# Fitting a helical minibinder to a Rhodovulum DUF5333 protein

A lone phenylalanine stood out from one helix of the site, among methionines and aliphatic side chains bordered by arginines and lysines. This surface belonged to the target, a DUF5333 domain-containing protein from Rhodovulum, against which variants of an 89-residue minibinder were ranked. All structures were computed, and calculation rather than experiment decided whether a mutation strengthened, weakened or maintained binding.

Target sequence: MTAVISPLGRAAAFAAGLGLAATVSAAGAETRPALGEQTEIVRGLQVIATADMIRKKCPTIGARMLTAFGYMQRLKSKASRLGYPDAEIRAFVEDKAEKARVETAARNWLTARGVQLDEPPSYCPVGLAEIRSRTEIGRLLRARQ

Starting binder sequence: SLGPALERSLDRLERLAAEDTPNAGRIDREAREAIEKSSPEVQGALQRAAEEAAAKDDPDLFLDRLARIRKAAGTASPDEELFLLLFDD

The predicted pose of the binder on its target:
Amino acid sequence: MTAVISPLGRAAAFAAGLGLAATVSAAGAETRPALGEQTEIVRGLQVIATADMIRKKCPTIGARMLTAFGYMQRLKSKASRLGYPDAEIRAFVEDKAEKARVETAARNWLTARGVQLDEPPSYCPVGLAEIRSRTEIGRLLRARQ
Amino acid sequence: SLGPALERSLDRLERLAAEDTPNAGRIDREAREAIEKSSPEVQGALQRAAEEAAAKDDPDLFLDRLARIRKAAGTASPDEELFLLLFDD
Repeated sequence: MTAVISPLGRAAAFAAGLGLAATVSAAGAETRPALGEQTEIVRGLQVIATADMIRKKCPTIGARMLTAFGYMQRLKSKASRLGYPDAEIRAFVEDKAEKARVETAARNWLTARGVQLDEPPSYCPVGLAEIRSRTEIGRLLRARQ
Repeated sequence: SLGPALERSLDRLERLAAEDTPNAGRIDREAREAIEKSSPEVQGALQRAAEEAAAKDDPDLFLDRLARIRKAAGTASPDEELFLLLFDD
């Protein structure tokens, strides 16, 4: 699993590279938008949240955990290349208000497509359509047989 | 904590799963050995994870549960911890 092979090595390389290249991480943080304003990053987190909700609720759909871990690592790498330190990325993911905002967007996306949030089987048609269409969400999922 | 022998077995499992062409037989054999070498508490958790994954025909579920066991033991990497925040129970 690519994610397992690289956790310490990638984290160390990113931290070292950001520390050396950015010389002043705090100054970089002050001159760039808040991470929540990075639409590509927030959209990627919404993809993850949506897939996570589908796999939790639909009994015939599971998550491709290795693929999902790789997707998360690529999303983290994008944030790192935009200048966000690992500590700031982790704080954003842990932030309850930001997490709630992403989860609300995921729920709205699902209900717009006919999902009833308290009816687990209603998640299945949306999840299967995403899988069949090979969307970003669908690529993180697989139908059980 | 999990102990050094189990940690080494878990590290081997992760490397086997990360190969370009993973060998399911080797992964299964190494997983059974890790379960047999673990403490009774960890053995129960791993056995339940294996049964759940088999019942759902979902081998990725076992890997998810393994990451959660490593987090509970304090041996998860920063990326594993971040992943578990995003793909929560």

In the starting model, the binder's fifth helix laid L82, F83, L85, L86 and F87 across a patch that included target I48, M65, M72, V93 and that phenylalanine, F69. Its fourth helix met target R64, M65 and L66. Every mutation was made in the binder, and each variant was compared with the working design, the best found up to that point.

## 1. D28F

Binder D28, in the second helix, had no steady contact with the target. With phenylalanine there, the modelled interaction got much stronger, and D28F entered the working design. F28 found no steady partner either, but binder I27, P59 and D60 gained contacts with target L66. The benefit may have been indirect, through the way the binder's helices settled.

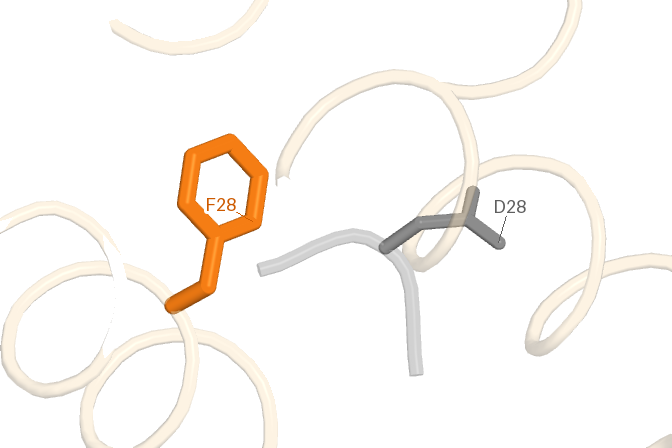
D28F, with the old side chain in gray overlaid on the new in orange; target residues, blue in other close-ups, are too distant to appear. The close-ups each come from a single predicted structure, whose polar contacts are dashed; the discussion ignores those that don't recur across predictions.

## 2. D79E

In the fifth helix, binder D79 rested against target F69, hydrogen-bonded to Q73 and formed a salt bridge with K76. Lengthening it to glutamate was strongly disfavored by the calculation. E79 kept the first two partners but lost K76, suggesting that the extra methylene carried the charge out of position.

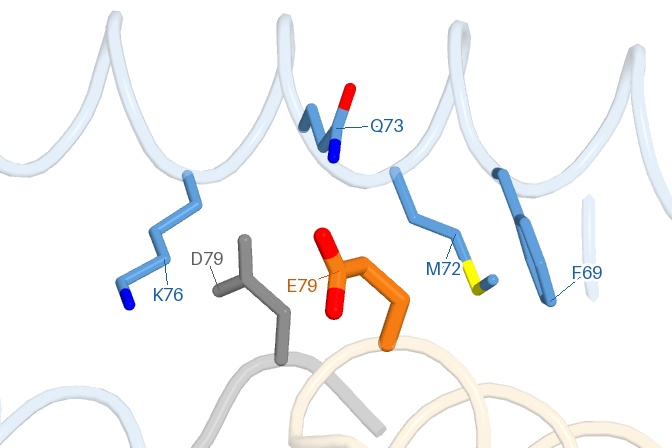
D79E beside target F69, M72, Q73 and K76.

## 3. D89Y

Tyrosine replaced the binder's terminal D89, which only grazed target K56. The variant was expected to be a weaker binder and was set aside. Y89 made a backbone hydrogen bond with K56, while binder D88 lost its own with target R55. Removing an acid near these basic residues may also have been costly.

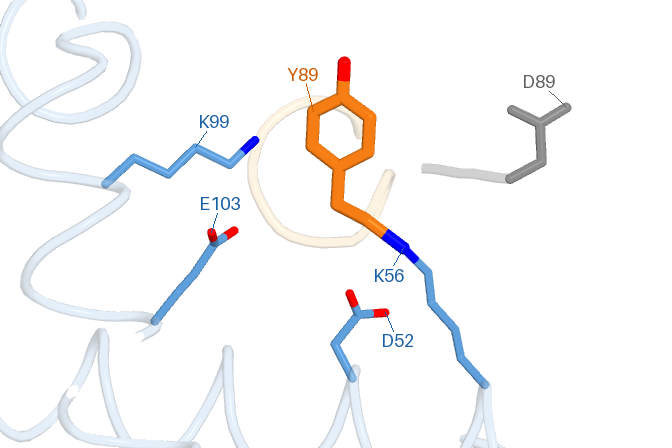
D89Y in overlay, with target D52, K56, K99 and E103.

## 4. D79L and E81W

Two acids of the fifth helix became hydrophobic: D79, which touched target F69, Q73 and K76, and E81, which paired with target R90. The modelled interaction got much weaker. The binder adopted a different pose, with L79 against target I48, D52, M65 and M72, and W81 without a steady partner. The lost salt bridges had perhaps kept the helix in register, although the effects of the two mutations could not be separated.

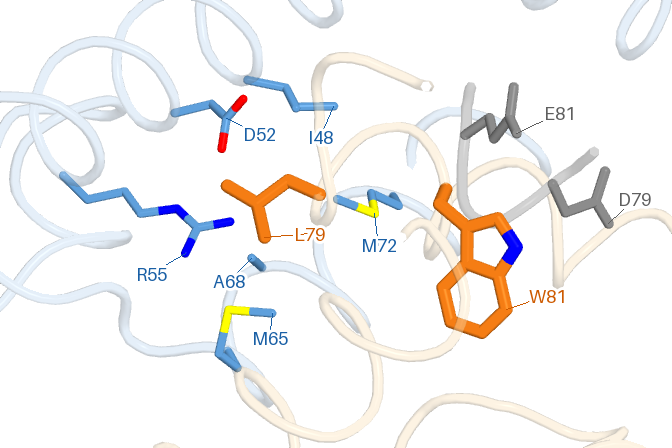
D79L and E81W in overlay, with target I48, D52, R55, M65, A68 and M72.

## 5. F83I

Binder F83 lay against target M65, A68 and F69, in the middle of the nonpolar patch. The isoleucine variant was expected to be a much weaker binder. I83 reached target I48, A68, F69 and M72 but left M65, and binder L63 and D79 both lost touch with F69. A branched aliphatic group apparently could not reproduce the packing around a flat ring.

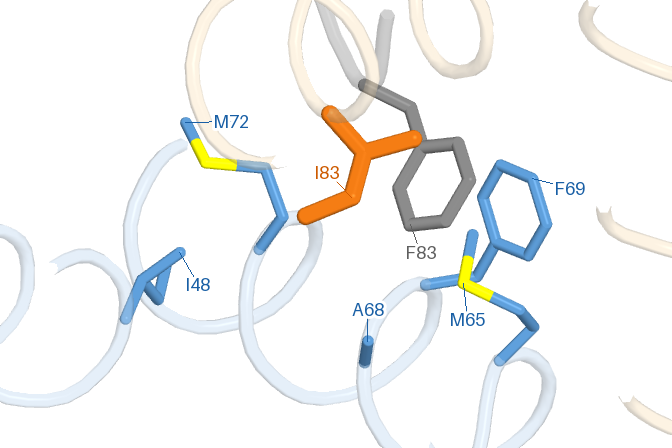
F83I among target I48, M65, A68, F69 and M72.

## 6. D20Q and D60V

Binder D20, in the first helix, formed a salt bridge with target R64. D60, in the fourth, touched target R64 and M65, paired with R142 and hydrogen-bonded to the backbone of M65 and L66. The calculation strongly disfavored changing them to glutamine and valine.

The pose shifted and both salt bridges disappeared. Q20 took over the backbone hydrogen bonds, while V60 merely leaned on target M65 and L66. Losing a polar anchor was a plausible cause, but neither mutation was tested alone.

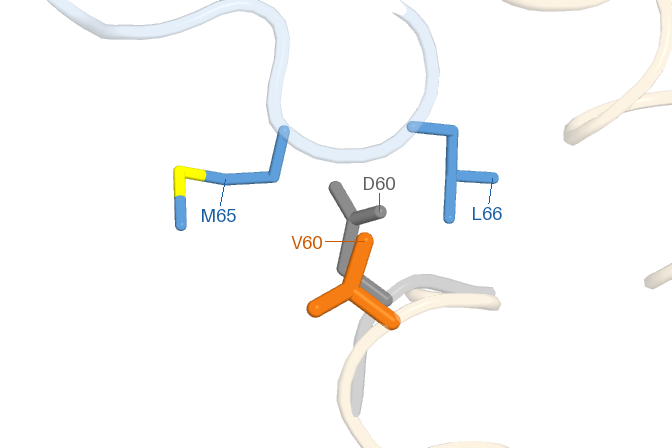
D60V in overlay, with target M65 and L66.

## 7. L63V

Valine shortened binder L63, a fourth-helix residue that touched target M65, L66 and F69. The modelled interaction got stronger, and L63V joined D28F in the working design. V63 retained L66 and F69, while binder A17 and T21 reached target L66 and binder P22 met target R74. The smaller side chain probably let the first helix and the following loop approach more closely.

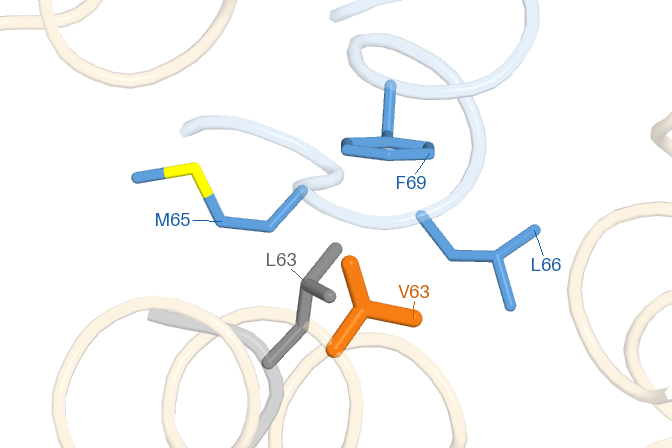
L63V beside target M65, L66 and F69.

## 8. D60Q

Binder D60, still paired with target R142 and bonded to the backbone of M65 and L66, became glutamine. Predicted binding was essentially unchanged, so the working design kept aspartate. Q60 gave up the salt bridge but preserved the backbone hydrogen bonds and added bonds to target T67. Hydrogen bonding therefore seemed able to compensate for charge here.

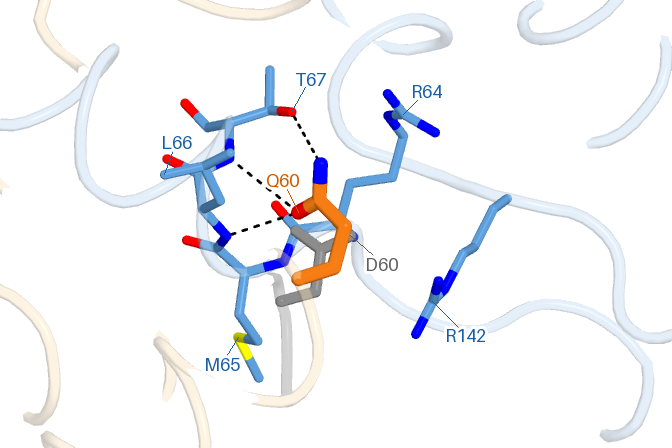
D60Q with target R64, M65, L66, T67 and R142.

## 9. F87R

At the end of the fifth helix, binder F87 contacted target I48, D52 and A68. Arginine in its place was heavily disfavored by the calculation. R87 touched target M65 and made a backbone hydrogen bond with K56, but it abandoned the ring's contacts and lay close to target R55. Charge repulsion probably compounded the loss of nonpolar packing.

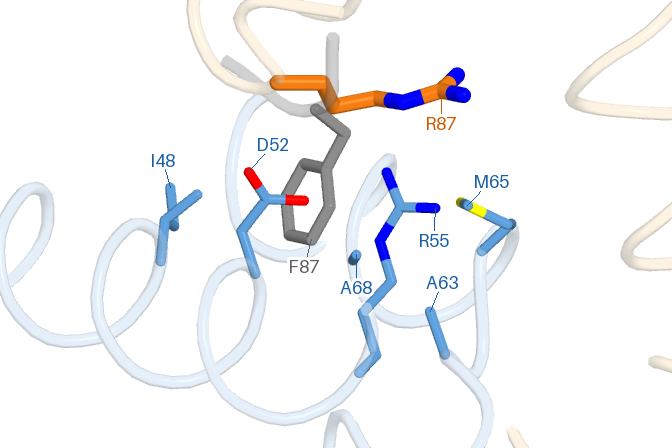
F87R with target I48, D52, R55, A63, M65 and A68.

## 10. R26Q

Glutamine replaced binder R26, which leaned on target Q73 from the second helix. The modelled interaction stayed about the same, and the mutation was not retained. Q26 scarcely reached Q73, implying that this peripheral contact had contributed little.

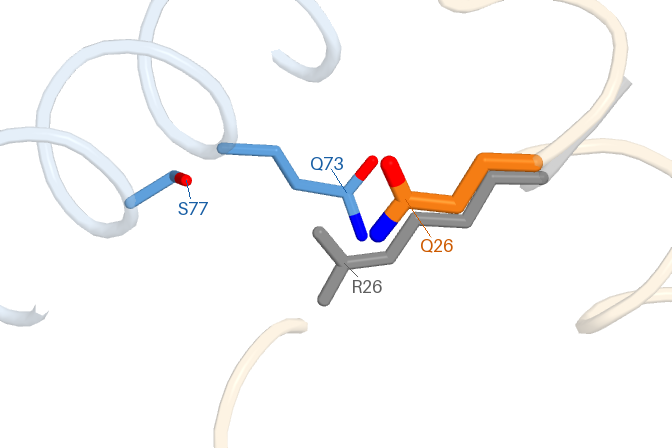
R26Q near target Q73 and S77.

## 11. D20W

Binder D20, the salt-bridge partner of target R64, was exchanged for tryptophan. This variant was expected to be a far weaker binder. W20 lay against target F69 in a different overall pose. The large indole could not replace the ion pair and may have drawn the binder toward a poorer arrangement.

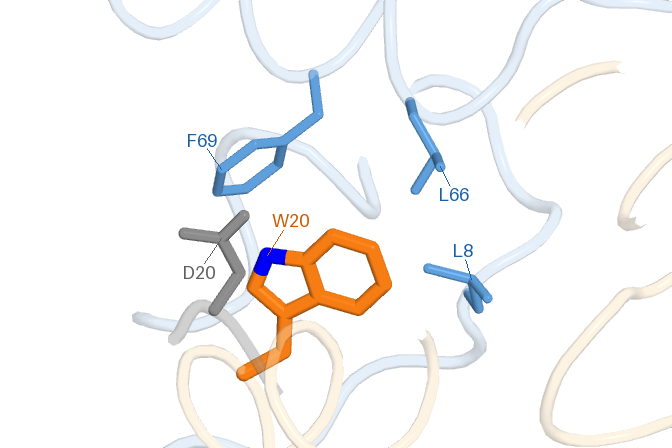
D20W in overlay, with target L8, L66 and F69.

## 12. E30L and F87D

Leucine replaced binder E30, a second-helix residue hydrogen-bonded to target Q73, and aspartate replaced F87, which touched target I48, D52 and A68. The calculation strongly disfavored the pair. In a shifted pose, L30 had no steady contact and D87 touched only target K56. Lost nonpolar packing at position 87 would agree with F87R, though E30L may have shared the cost.

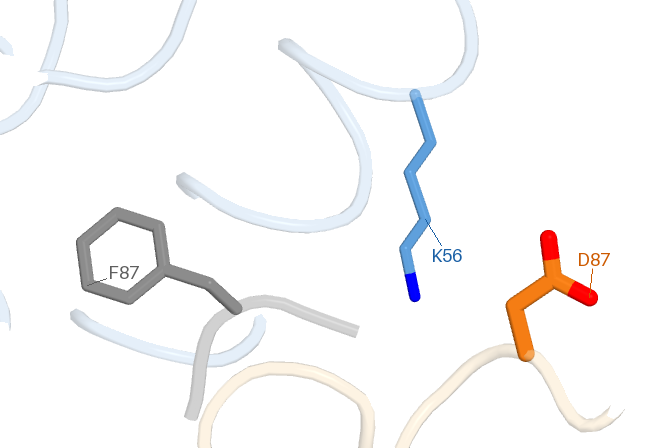
F87D in overlay, with target K56.

## 13. I27L and L82R

Binder I27, in the second helix, touched target F69, while L82, in the fifth, sat among target M72, K76 and V93. With leucine and arginine in their respective places, the modelled interaction got much weaker. L27 kept F69 and added target L66. R82 formed a salt bridge with target D86, but lost V93 and brought its charge close to K76. Arginine seemed the likelier cause, although this was not isolated.

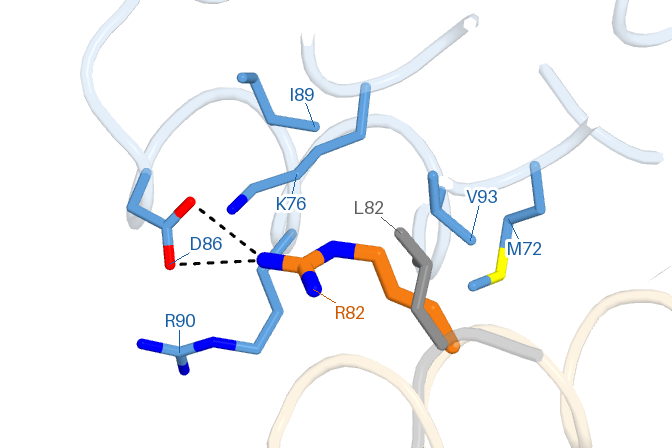
L82R among target M72, K76, D86, I89, R90 and V93.

## 14. E80D

Binder E80, which rested on target F69 from the fifth helix, was shortened to aspartate. The result was expected to be a much weaker binder. D80 hardly reached the ring, and binder P22 and N23 lost their contacts with target R74 and G70. Glutamate's extra methylene probably supplied packing, and aspartate's lower helix propensity may also have mattered.

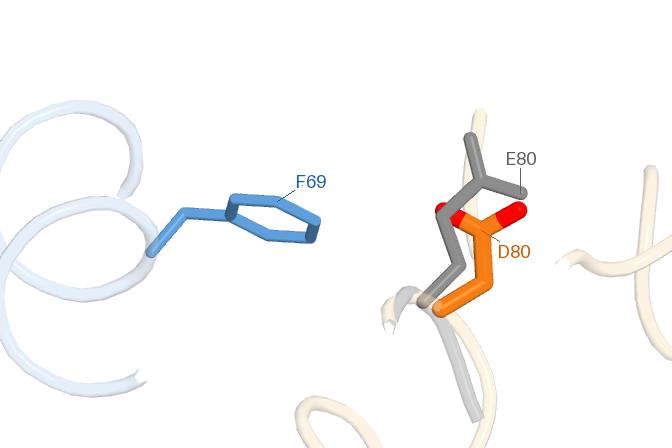
E80D beside target F69.

## 15. D20E and F87L

Binder D20, paired with target R64, became glutamate, and F87, against target I48, D52 and A68, became leucine. The calculation favored this variant, and both mutations passed into the working design.

E20 switched its salt bridge to target R74 and lay along L66 and T67. L87 touched target D52 and M65 and made a backbone hydrogen bond with K56. Binder L13, T21 and A24 also gained contacts with target L66, Q73 and F69, respectively. The longer acid may have reseated the first helix while leucine kept position 87 nonpolar, but the gain could be assigned only to the pair.

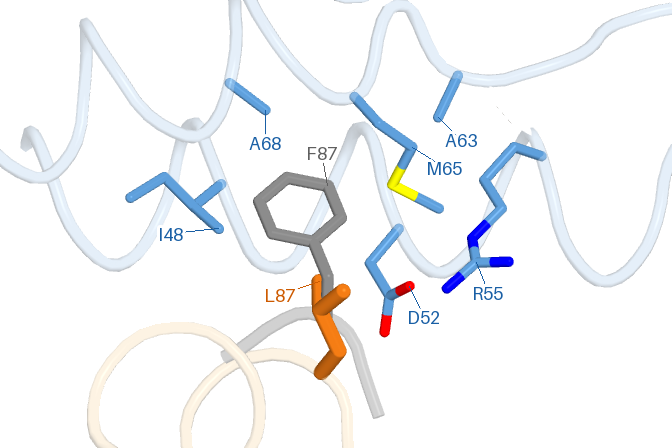
F87L with target I48, D52, R55, A63, M65 and A68.

## 16. L16G

Glycine replaced binder L16, a first-helix residue that just brushed target L66. The modelled interaction got weaker. G16 had no steady partner, and the contacts recently gained by binder L13, T21 and A24 disappeared. Glycine may have loosened the helix that positioned them.

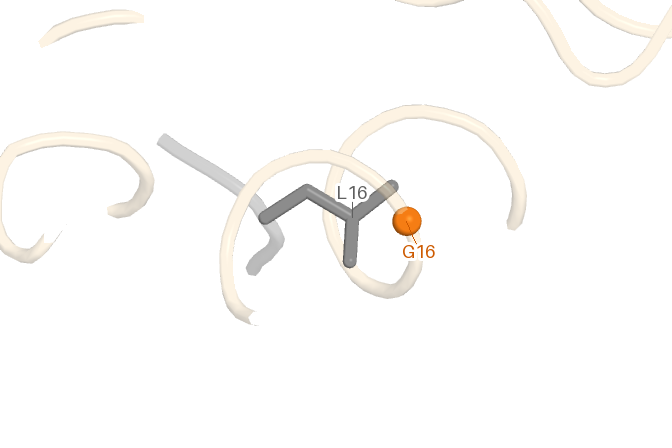
L16G in overlay, with no target residue near enough to draw.

## 17. D58G and L86A

Binder D58, in a loop, paired with target R144, and L86, in the fifth helix, nestled against target I48, M72 and V93. Trimming them to glycine and alanine was strongly disfavored by the calculation. No reliable pose emerged, so the new contacts could not be described. Removing a salt bridge and a central nonpolar side chain together presumably left too little to locate the binder.

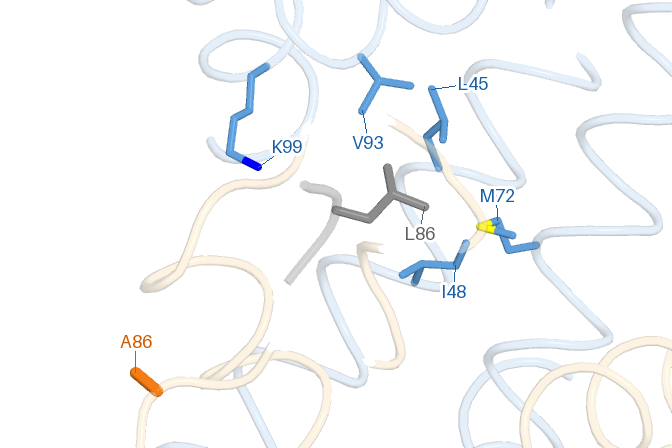
L86A placed on the earlier design's pose, with target L45, I48, M72, V93 and K99.

## 18. I27N and L85Q

Polar amides replaced binder I27, which touched target F69, and L85, which lay against target R90, V93 and E94 and made a backbone hydrogen bond with K99. The variant was expected to be a far weaker binder. The pose changed, and neither new residue held a steady contact. Lost hydrophobic packing was the likely reason, at either position or both.

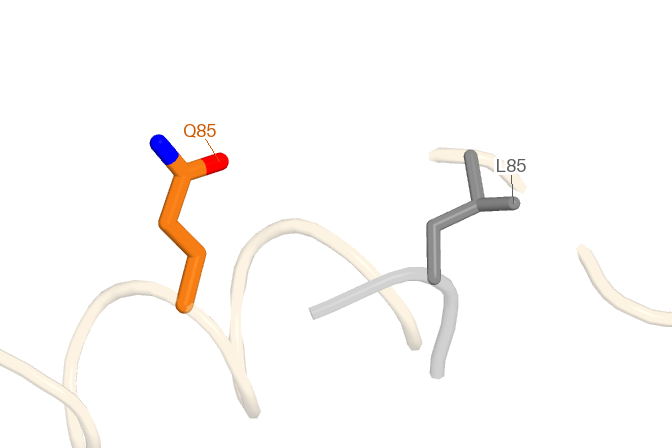
L85Q in overlay, with no target residue within drawing range.

## 19. D89T

The binder's terminal D89, now in glancing contact with target K99, became threonine. The modelled interaction got weaker, and aspartate stayed. T89 hydrogen-bonded to target K56 and touched E103, gains that did not explain the result. As with D89Y, losing a negative charge near lysines may have outweighed the new contacts.

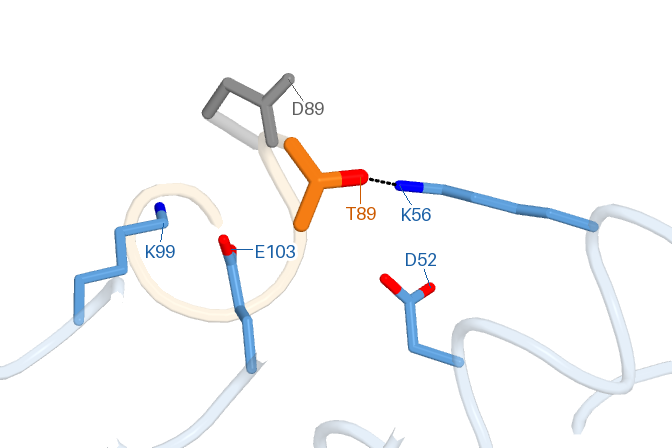
D89T with target D52, K56, K99 and E103.

## The final design and the target's preferences

The best design was variant 15, carrying D20E, D28F, L63V and F87L. It was expected to be a much stronger binder than the start, and its interface was predicted with confidence.

Final binder sequence: SLGPALERSLDRLERLAAEETPNAGRIFREAREAIEKSSPEVQGALQRAAEEAAAKDDPDLFVDRLARIRKAAGTASPDEELFLLLLDD

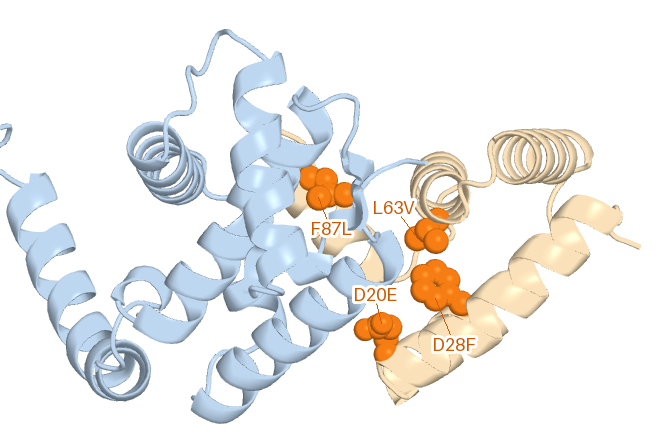
The final complex, with the target pale blue, the binder pale orange and the side chains at D20E, D28F, L63V and F87L as orange spheres.

The predictions favored a nonpolar face on the binder's fifth helix, covering target I48, M65, F69, M72 and V93. Phenylalanine suited position 83 far better than isoleucine, and position 87 accommodated phenylalanine or, alongside D20E, leucine. Leucines at 82, 85 and 86 completed the face, although their replacements were tested only in double mutants. Nearby, the calculation preferred a compact valine at 63 and phenylalanine at 28, which in the final model joined binder A24 and I27 around target F69.

At the basic rim, the predictions favored acids of particular lengths: aspartate at binder position 79 for target K76, glutamate at 80 and, together with F87L, glutamate at 20 for target R74. Binder D58 and E81 paired with target R144 and R90, and aspartate was preferred at the terminus. Position 60 accepted aspartate or glutamine, both of which hydrogen-bonded to the target backbone. The calculation disfavored variants that put charged or polar groups on the nonpolar face, bulky hydrophobic groups in place of rim acids, or glycine at position 16 of the first helix.